# Reading the interface of a minibinder for a RimJ/RimL acetyltransferase

The starting design is a 91-residue minibinder that lays its first helix and third strand against a RimJ/RimL-family protein N-acetyltransferase from Bacillota. All structures and binding outcomes here are computed, not measured.

Target sequence: MIYEVFLRKVKEEDMDEVFKLSNEDYVRQYSLNKEKIRWEHHVTWFSKVMQSPNNVFFVVTNKDNEFFGQIRYKIEYSTATVSISLCEKIIGRGLSYNILIKSMENLKKEYRDIKRIYAVIAIENIPSKKLFEKAGFKYLEVNNEIMKYTFSYE

Starting design: MARSRIERRGGSLYVYVDVSGLPDAYLVDLLVEASFLVPESPASSRITQGFSSAEMTVRFRLDSTDAADERALRALVRRVIDIVDEYRREQ

Here is the predicted structure of the unmutated complex.
Amino acid sequence: MIYEVFLRKVKEEDMDEVFKLSNEDYVRQYSLNKEKIRWEHHVTWFSKVMQSPNNVFFVVTNKDNEFFGQIRYKIEYSTATVSISLCEKIIGRGLSYNILIKSMENLKKEYRDIKRIYAVIAIENIPSKKLFEKAGFKYLEVNNEIMKYTFSYE
Amino acid sequence: MARSRIERRGGSLYVYVDVSGLPDAYLVDLLVEASFLVPESPASSRITQGFSSAEMTVRFRLDSTDAADERALRALVRRVIDIVDEYRREQ
């Protein structure tokens, strides 16, 4: 009850908060590329994603528009690939599952032809493994350093 | 540095692609792209892929000596290399 969270589409004003979150040590630790992200690369990437119709980019906020995280989907045909990063305070409150589920519902409402979501994570990313499994994603395969998961809409 | 290297070992063909410097957004796309390019091909069940964070390489293994399977793998690897090259040109 202390936190009610909302999903909205990303705005240009979110660029700084997304950059800061992406560079948090716990986010880099579980990333495939663990190097800090350079600002100039982030600006280029953020602008591309904002302009791309194949990217659905949600931001997690409270009612006062305070930033708590981001969820992105890259759509190709009838599939989407998800990336999710949340502030530690949200993770510690057990809200990650509800946020992920809400984003999947919002994605399906906007893109009715989506049939499947894929997730690719580093093998050491046990928190994300647990989150995707709880959300109904199924193990697809693993190779030494990555895990692949899939979710099918019915 | 070489962008890729190819190694034949027994009945398997291994390909390693250097993805150093690519951020997660591109790495995830690249790995998903690799998974989808082959699904409608007989070769898809015979190609496996992996990733090494220590070496920043994407790895492919083909457990077949069939020429059509090798062509499918090389086409997949070329697409992966194109993604890497595009990112690096943008920098």

Along the binder's first helix, D24 hydrogen-bonds to the target's loop backbone at L32 and N33, A25 rests on target W45, and D29 pairs with target K74. Binder L31, V32 and F36 cover the target's strands, while binder F51 meets target L32 and I146.

Each candidate is made from, and compared with, the best design so far, called the reference.

## D24I and E90L

Problem: How do D24I and E90L change predicted affinity?

Solution: They probably lower it sharply, and no reliable complex is modelled. Isoleucine cannot reproduce D24's loop hydrogen bonds or its salt bridge to target R28. In the second helix, leucine cannot keep E90's salt bridge to target K48. Either mutation could be responsible.

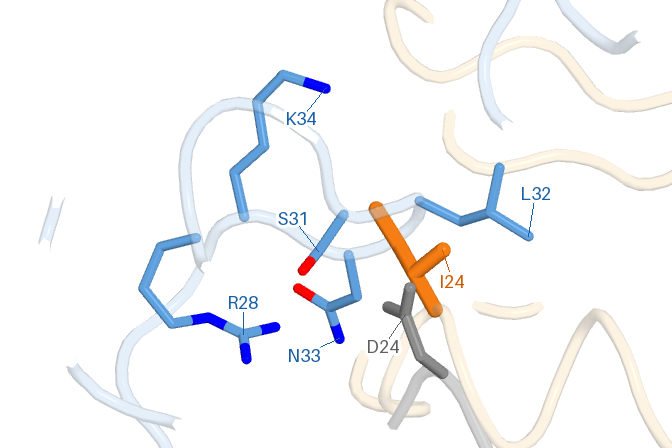
D24I overlaid on the reference pose, with the old side chain gray, the new one orange, and target residues including R28, L32 and N33 blue. Throughout, dashed lines are the polar contacts of just the one model drawn; the discussion ignores those that don't recur across predictions.

## L31K and R59F

Problem: Is the L31K, R59F candidate predicted to be the better binder?

Solution: No, it is predicted far worse, with no dependable placement. L31 lies against target V120 and I146, a nonpolar patch where lysine's charge is plausibly costly. R59, in the fourth strand, only grazes target N144, though its replacement may contribute.

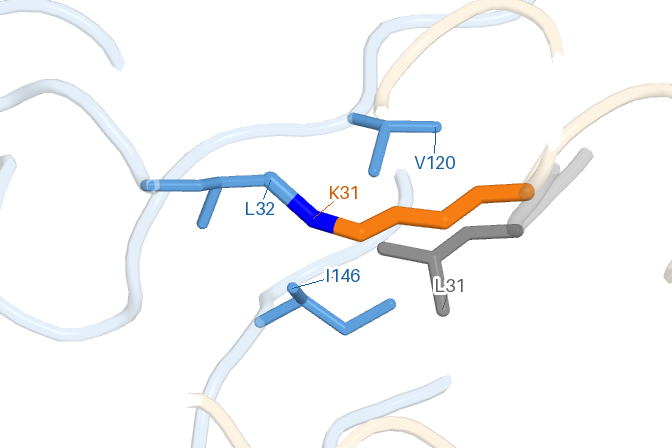
L31K beside target L32, V120 and I146.

## F36I and M56F

Problem: If we make F36I and M56F, do we lose predicted affinity?

Solution: Yes, computed affinity falls steeply, and the binding mode becomes uncertain. Isoleucine lacks the ring that F36 sets against target Y118, and rigid phenylalanine may fit poorly where flexible M56 meets target N33.

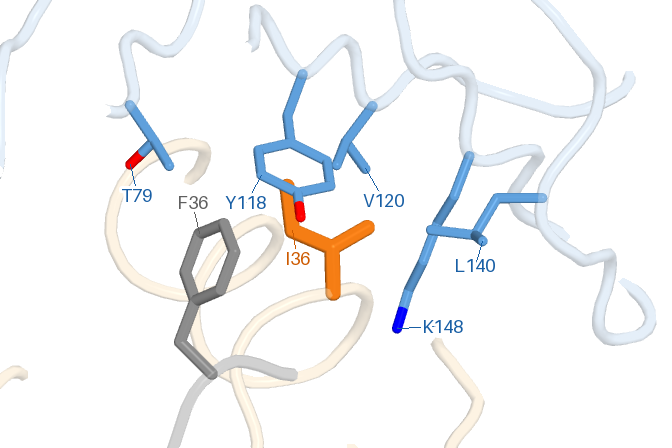
F36I overlaid on the reference pose, near target Y118, V120 and K148.

## P23M and F51Y

Problem: Is it true that P23M and F51Y leave modelled binding unaffected?

Solution: No, predicted binding rises greatly. Loop residue P23 only brushes target N33, whereas methionine reaches target H41 and W45. Y51 keeps the ring contacts with target L32 and I146 and adds a hydrogen bond to L32's backbone. Both mutations plausibly help.

Elsewhere, binder Y26 trades its hydrogen bond to target K48 for packing against target W45, and binder E90 settles against K48. Binder D24 loses its salt bridge to target R28, and binder Q49 its packing against target K148. This candidate becomes the reference.

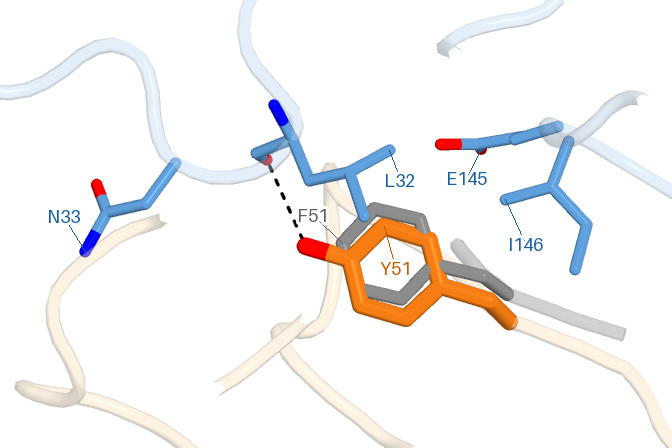
F51Y beside target L32, N33 and I146.

## D29F and R59E

Problem: After D29F and R59E, is the binder expected to bind more or less avidly?

Solution: Far less avidly, by prediction, with no convincing docked arrangement. D29 packs and pairs with target K74, where a bulky ring may not fit. R59 has no lasting target contact, but reversing its charge could matter indirectly.

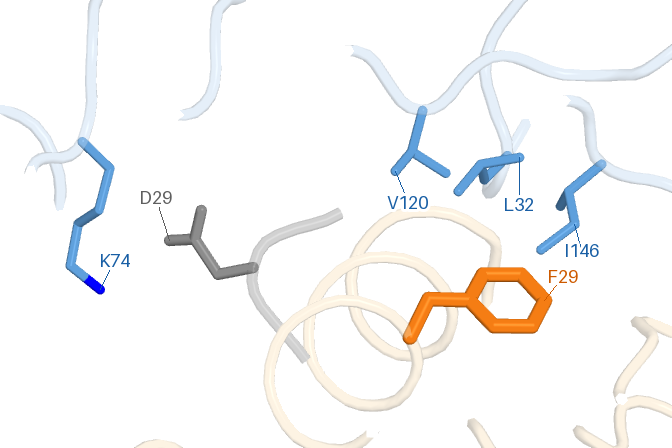
D29F overlaid on the reference pose, with target L32, K74 and V120.

## S35Y and Y51S

Problem: What do S35Y and Y51S do to computed affinity?

Solution: They are predicted to lower it greatly, leaving the complex unresolved. Serine removes the ring that spans target L32 and I146, while tyrosine may crowd the spot where small S35 skims target K148.

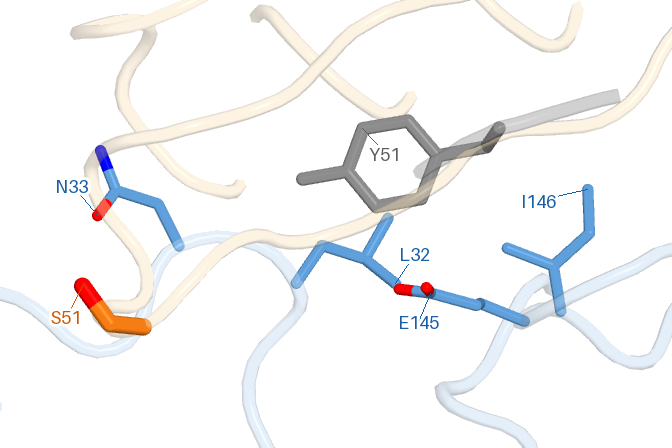
Y51S overlaid on the reference pose, near target L32, N33 and I146.

## A25L and E90V

Problem: Do A25L and E90V give a better predicted binder?

Solution: No, it is predicted worse. Binder position 25 still touches target W45, and position 90 still touches target K48, so the contacts do not explain the decline. Leucine may be too large, or the lysine may prefer an acidic neighbour.

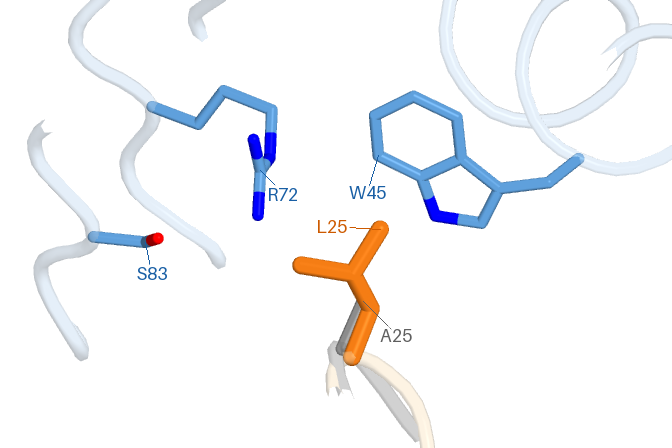
A25L with target W45, R72 and S83.

## M1R and V28I

Problem: If we make M1R and V28I, does modelled affinity suffer?

Solution: No, predicted affinity is roughly kept. Neither residue at position 1 engages the target steadily, and I28, like valine, only grazes target L32, T81 and V120. The reference stays unchanged.

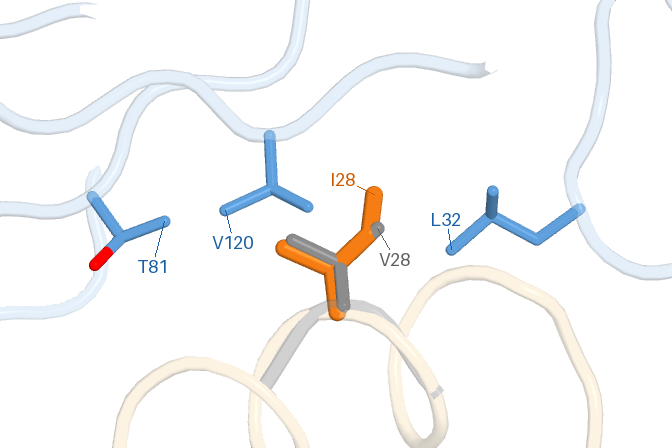
V28I with target L32, T81 and V120.

## D24G and S52Y

Problem: Would D24G and S52Y leave predicted binding unaffected?

Solution: No, it is expected to drop. Glycine gives up the hydrogen bonds to target L32 and N33, and binder L27 loses its packing against N33. Y52 packs and hydrogen-bonds with target N144, where serine merely brushed target E145, and binder Y87 gains a hydrogen bond to target K74. These gains apparently cannot replace the hold on the loop.

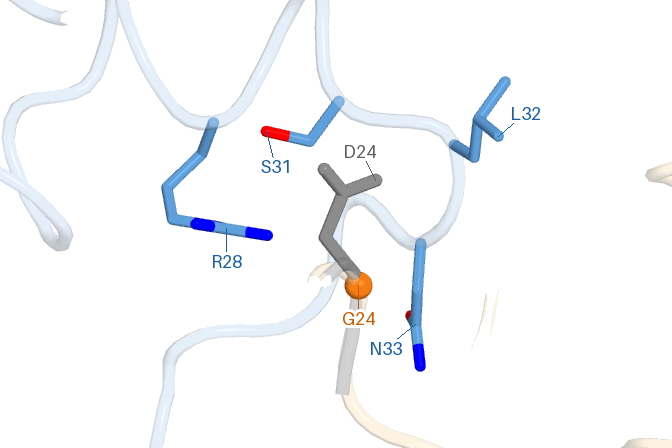
D24G beside target S31, L32 and N33.

## D24Q and D29A

Problem: After D24Q and D29A, is modelled binding more or less avid?

Solution: Much less avid, the prediction suggests, and no trustworthy pose emerges. Glutamine may be too long to reproduce D24's hydrogen bonds to the target loop, and alanine too short to reach target K74. Their effects cannot be separated.

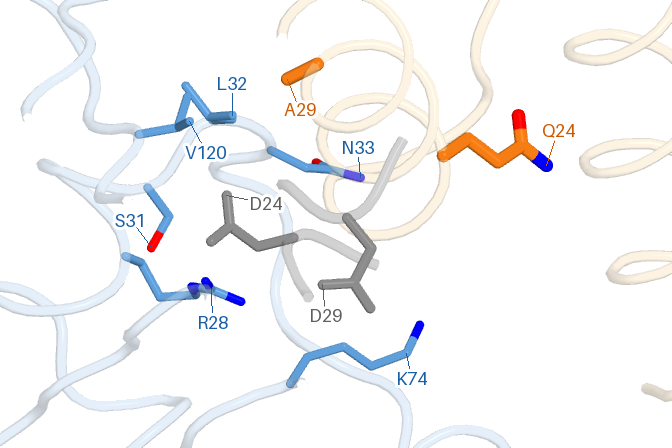
D24Q and D29A overlaid on the reference pose, with target L32, N33 and K74.

## L31V and P39E

Problem: How do L31V and P39E change predicted affinity?

Solution: They probably raise it, according to the model. V31 touches target V120 and I146 more lightly than leucine, and E39 just reaches target Y118, where proline had no steady contact. These contacts hardly explain the gain, though replacing proline might ease the first helix. Both mutations enter the reference.

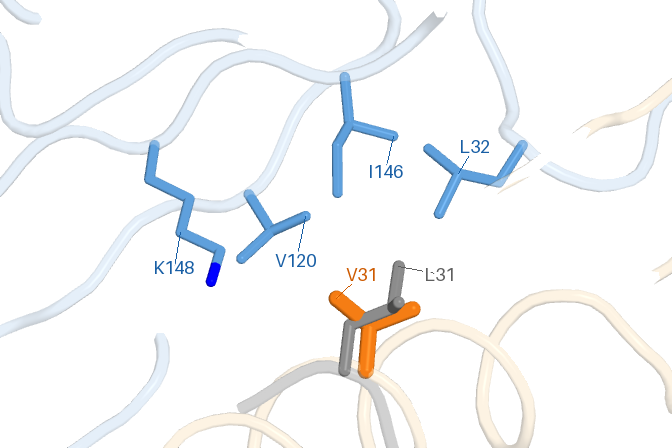
L31V beside target L32, V120 and I146.

## M23F and S35T

Problem: Is the M23F, S35T candidate predicted to bind better?

Solution: No, predicted binding is worse. F23 keeps target W45 but exchanges target H41 for I37. T35 retains serine's hydrogen bond to target K148, and binder E39 gains one to target Y118. Flexible methionine may suit the target helix better, although threonine's branching could also cost helix stability.

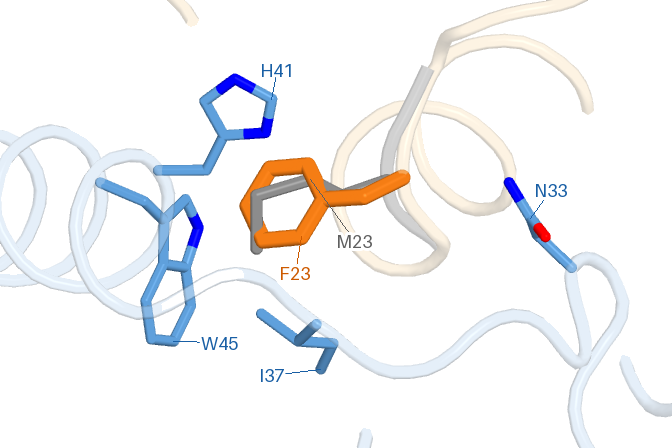
M23F with target I37, H41 and W45.

## A25S and D29I

Problem: If we make A25S and D29I, do we lose computed affinity?

Solution: Yes, predicted affinity falls heavily, and the binder has no reliable placement. Serine brings a polar group to alanine's contact with target W45. Isoleucine, branched close to the backbone, may be poorly shaped to replace D29 against target K74.

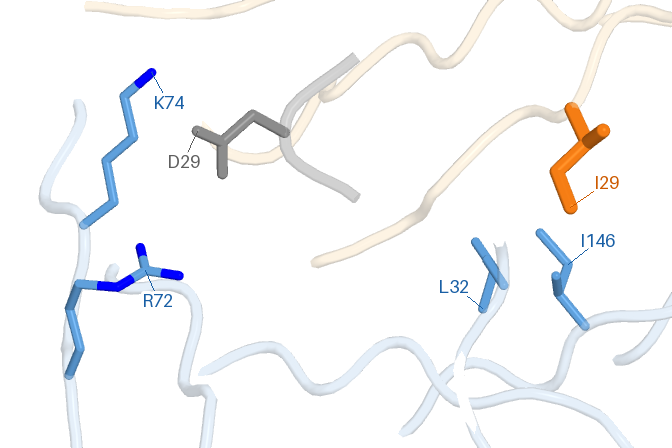
D29I overlaid on the reference pose, with target R72 and K74.

## D24I and V32T

Problem: Is predicted binding indifferent to D24I and V32T?

Solution: No, it is expected to plunge, with no credible complex. Isoleucine again removes the side chain that hydrogen-bonds to the target loop, a likely cause. Threonine also adds polarity where V32 rests on target T81.

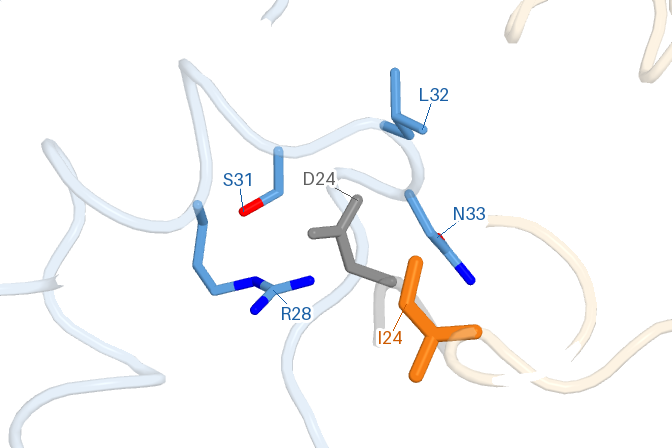
D24I beside target S31, L32 and N33.

## D29L and V58I

Problem: After D29L and V58I, is binding expected to be more or less avid?

Solution: More avid, by prediction. L29 gives up the salt bridge but lies against target K74 and now T81. Binder V31 gains packing against target V120, while binder Q91 loses it against target H41. Position 58, in the fourth strand, stays off the interface but could help the fold.

The salt bridge therefore appears dispensable, perhaps because leucine fits along lysine's hydrocarbon stem. Both mutations join the reference.

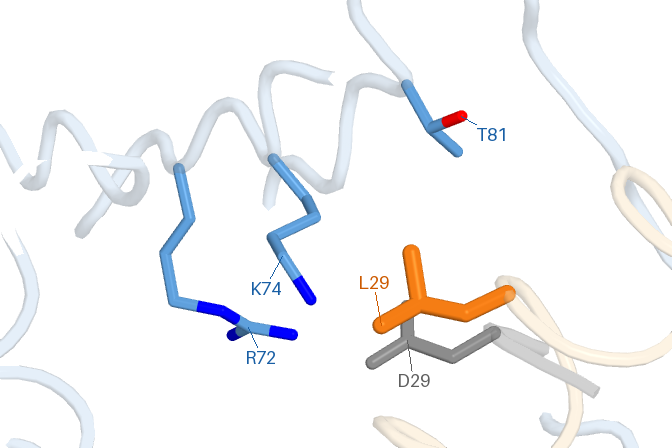
D29L with target R72, K74 and T81.

## Y26M and M56N

Problem: How do Y26M and M56N affect modelled affinity?

Solution: They are predicted to lower it greatly. M26 only skims target W45, against which tyrosine packed, and the shorter N56 loses methionine's contact with target N33. Reduced packing at either site could account for this.

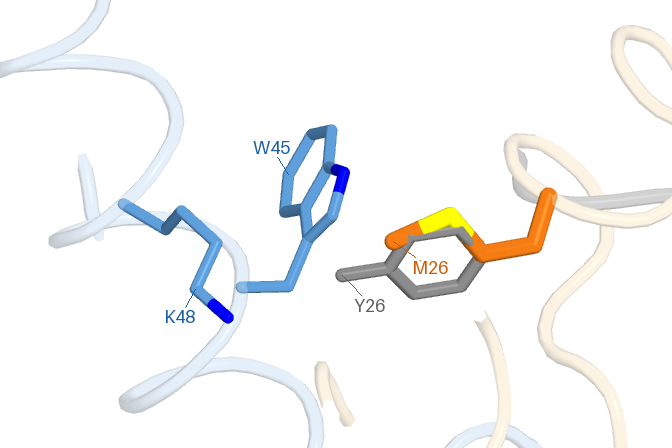
Y26M with target W45 and K48.

## V31I and S53T

Problem: Is the V31I, S53T candidate the better predicted binder?

Solution: No, it is predicted comparable. I31 covers target V120 and I146 as valine does. Loop residue T53 keeps the backbone hydrogen bond to target E145, adds a side-chain bond to it and touches target K34. The extra contacts bring no clear benefit, and the reference stands.

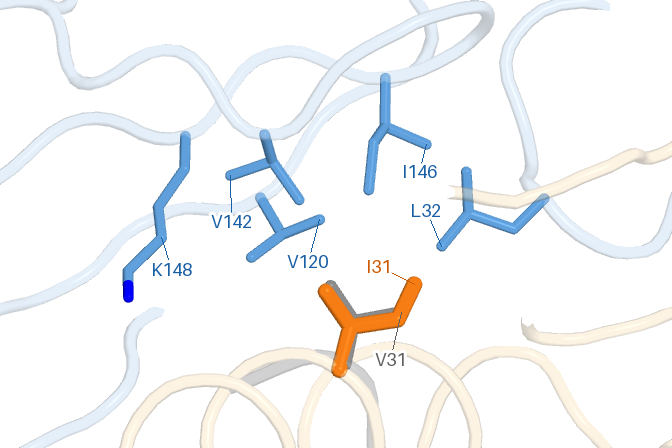
V31I beside target L32, V120 and I146.

## D24I and F36D

Problem: If we make D24I and F36D, is predicted affinity lost?

Solution: Yes, computed affinity falls sharply, without a dependable pose. Isoleucine cannot supply D24's hydrogen bonds, and aspartate puts a small charged group where F36's ring met target Y118. Either could undermine the interface.

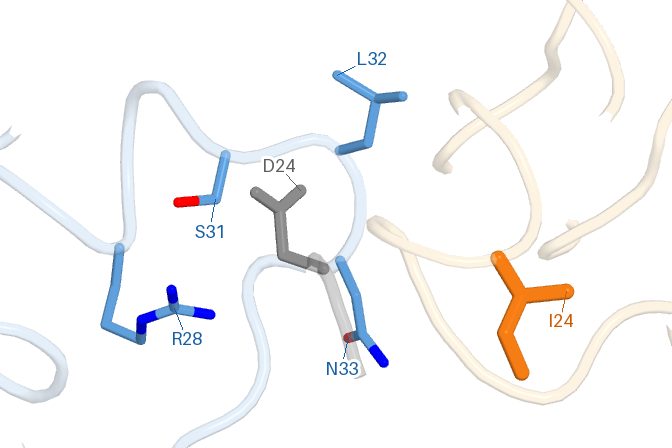
D24I overlaid on the reference pose, near target R28, S31, L32 and N33.

## The resulting design

The best design carries P23M, D29L, L31V, P39E, F51Y and V58I, and is predicted to bind far better than the start, with a confidently modelled interface.

Final sequence: MARSRIERRGGSLYVYVDVSGLMDAYLVLLVVEASFLVEESPASSRITQGYSSAEMTIRFRLDSTDAADERALRALVRRVIDIVDEYRREQ

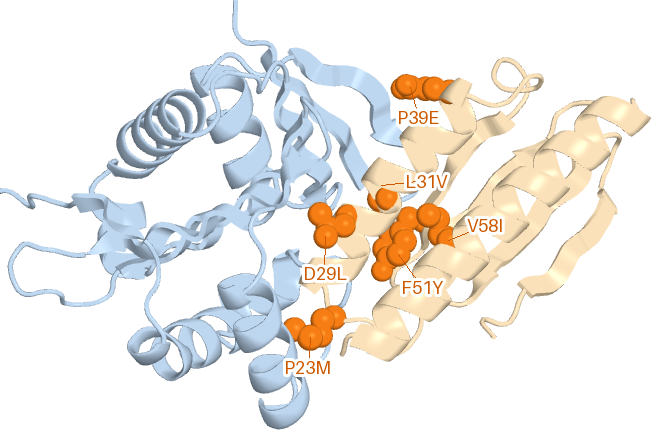
The final complex, with the target pale blue, the binder pale orange and side chains that differ from the start as orange spheres.

## What this target wants

Because the mutations come in pairs, preferences at single positions are inferences. The predictions favor holding the target's L32 and N33 loop with aspartate at binder position 24 and tyrosine at 51, supported by binder L27 and M56. Around target W45, they favor methionine at 23, small alanine at 25 and an aromatic ring at 26.

Across the target's strands, they favor leucine at 29 against target K74 and T81, valine or isoleucine at 31 against target V120 and I146, serine at 35 for target K148, and phenylalanine at 36 for target Y118.

They disfavor every candidate that replaces D24, puts charge at 31 or 36, or removes the ring at 26 or 51. At 29, nonpolar character alone seems insufficient: candidates with alanine, isoleucine or phenylalanine there are all predicted far worse.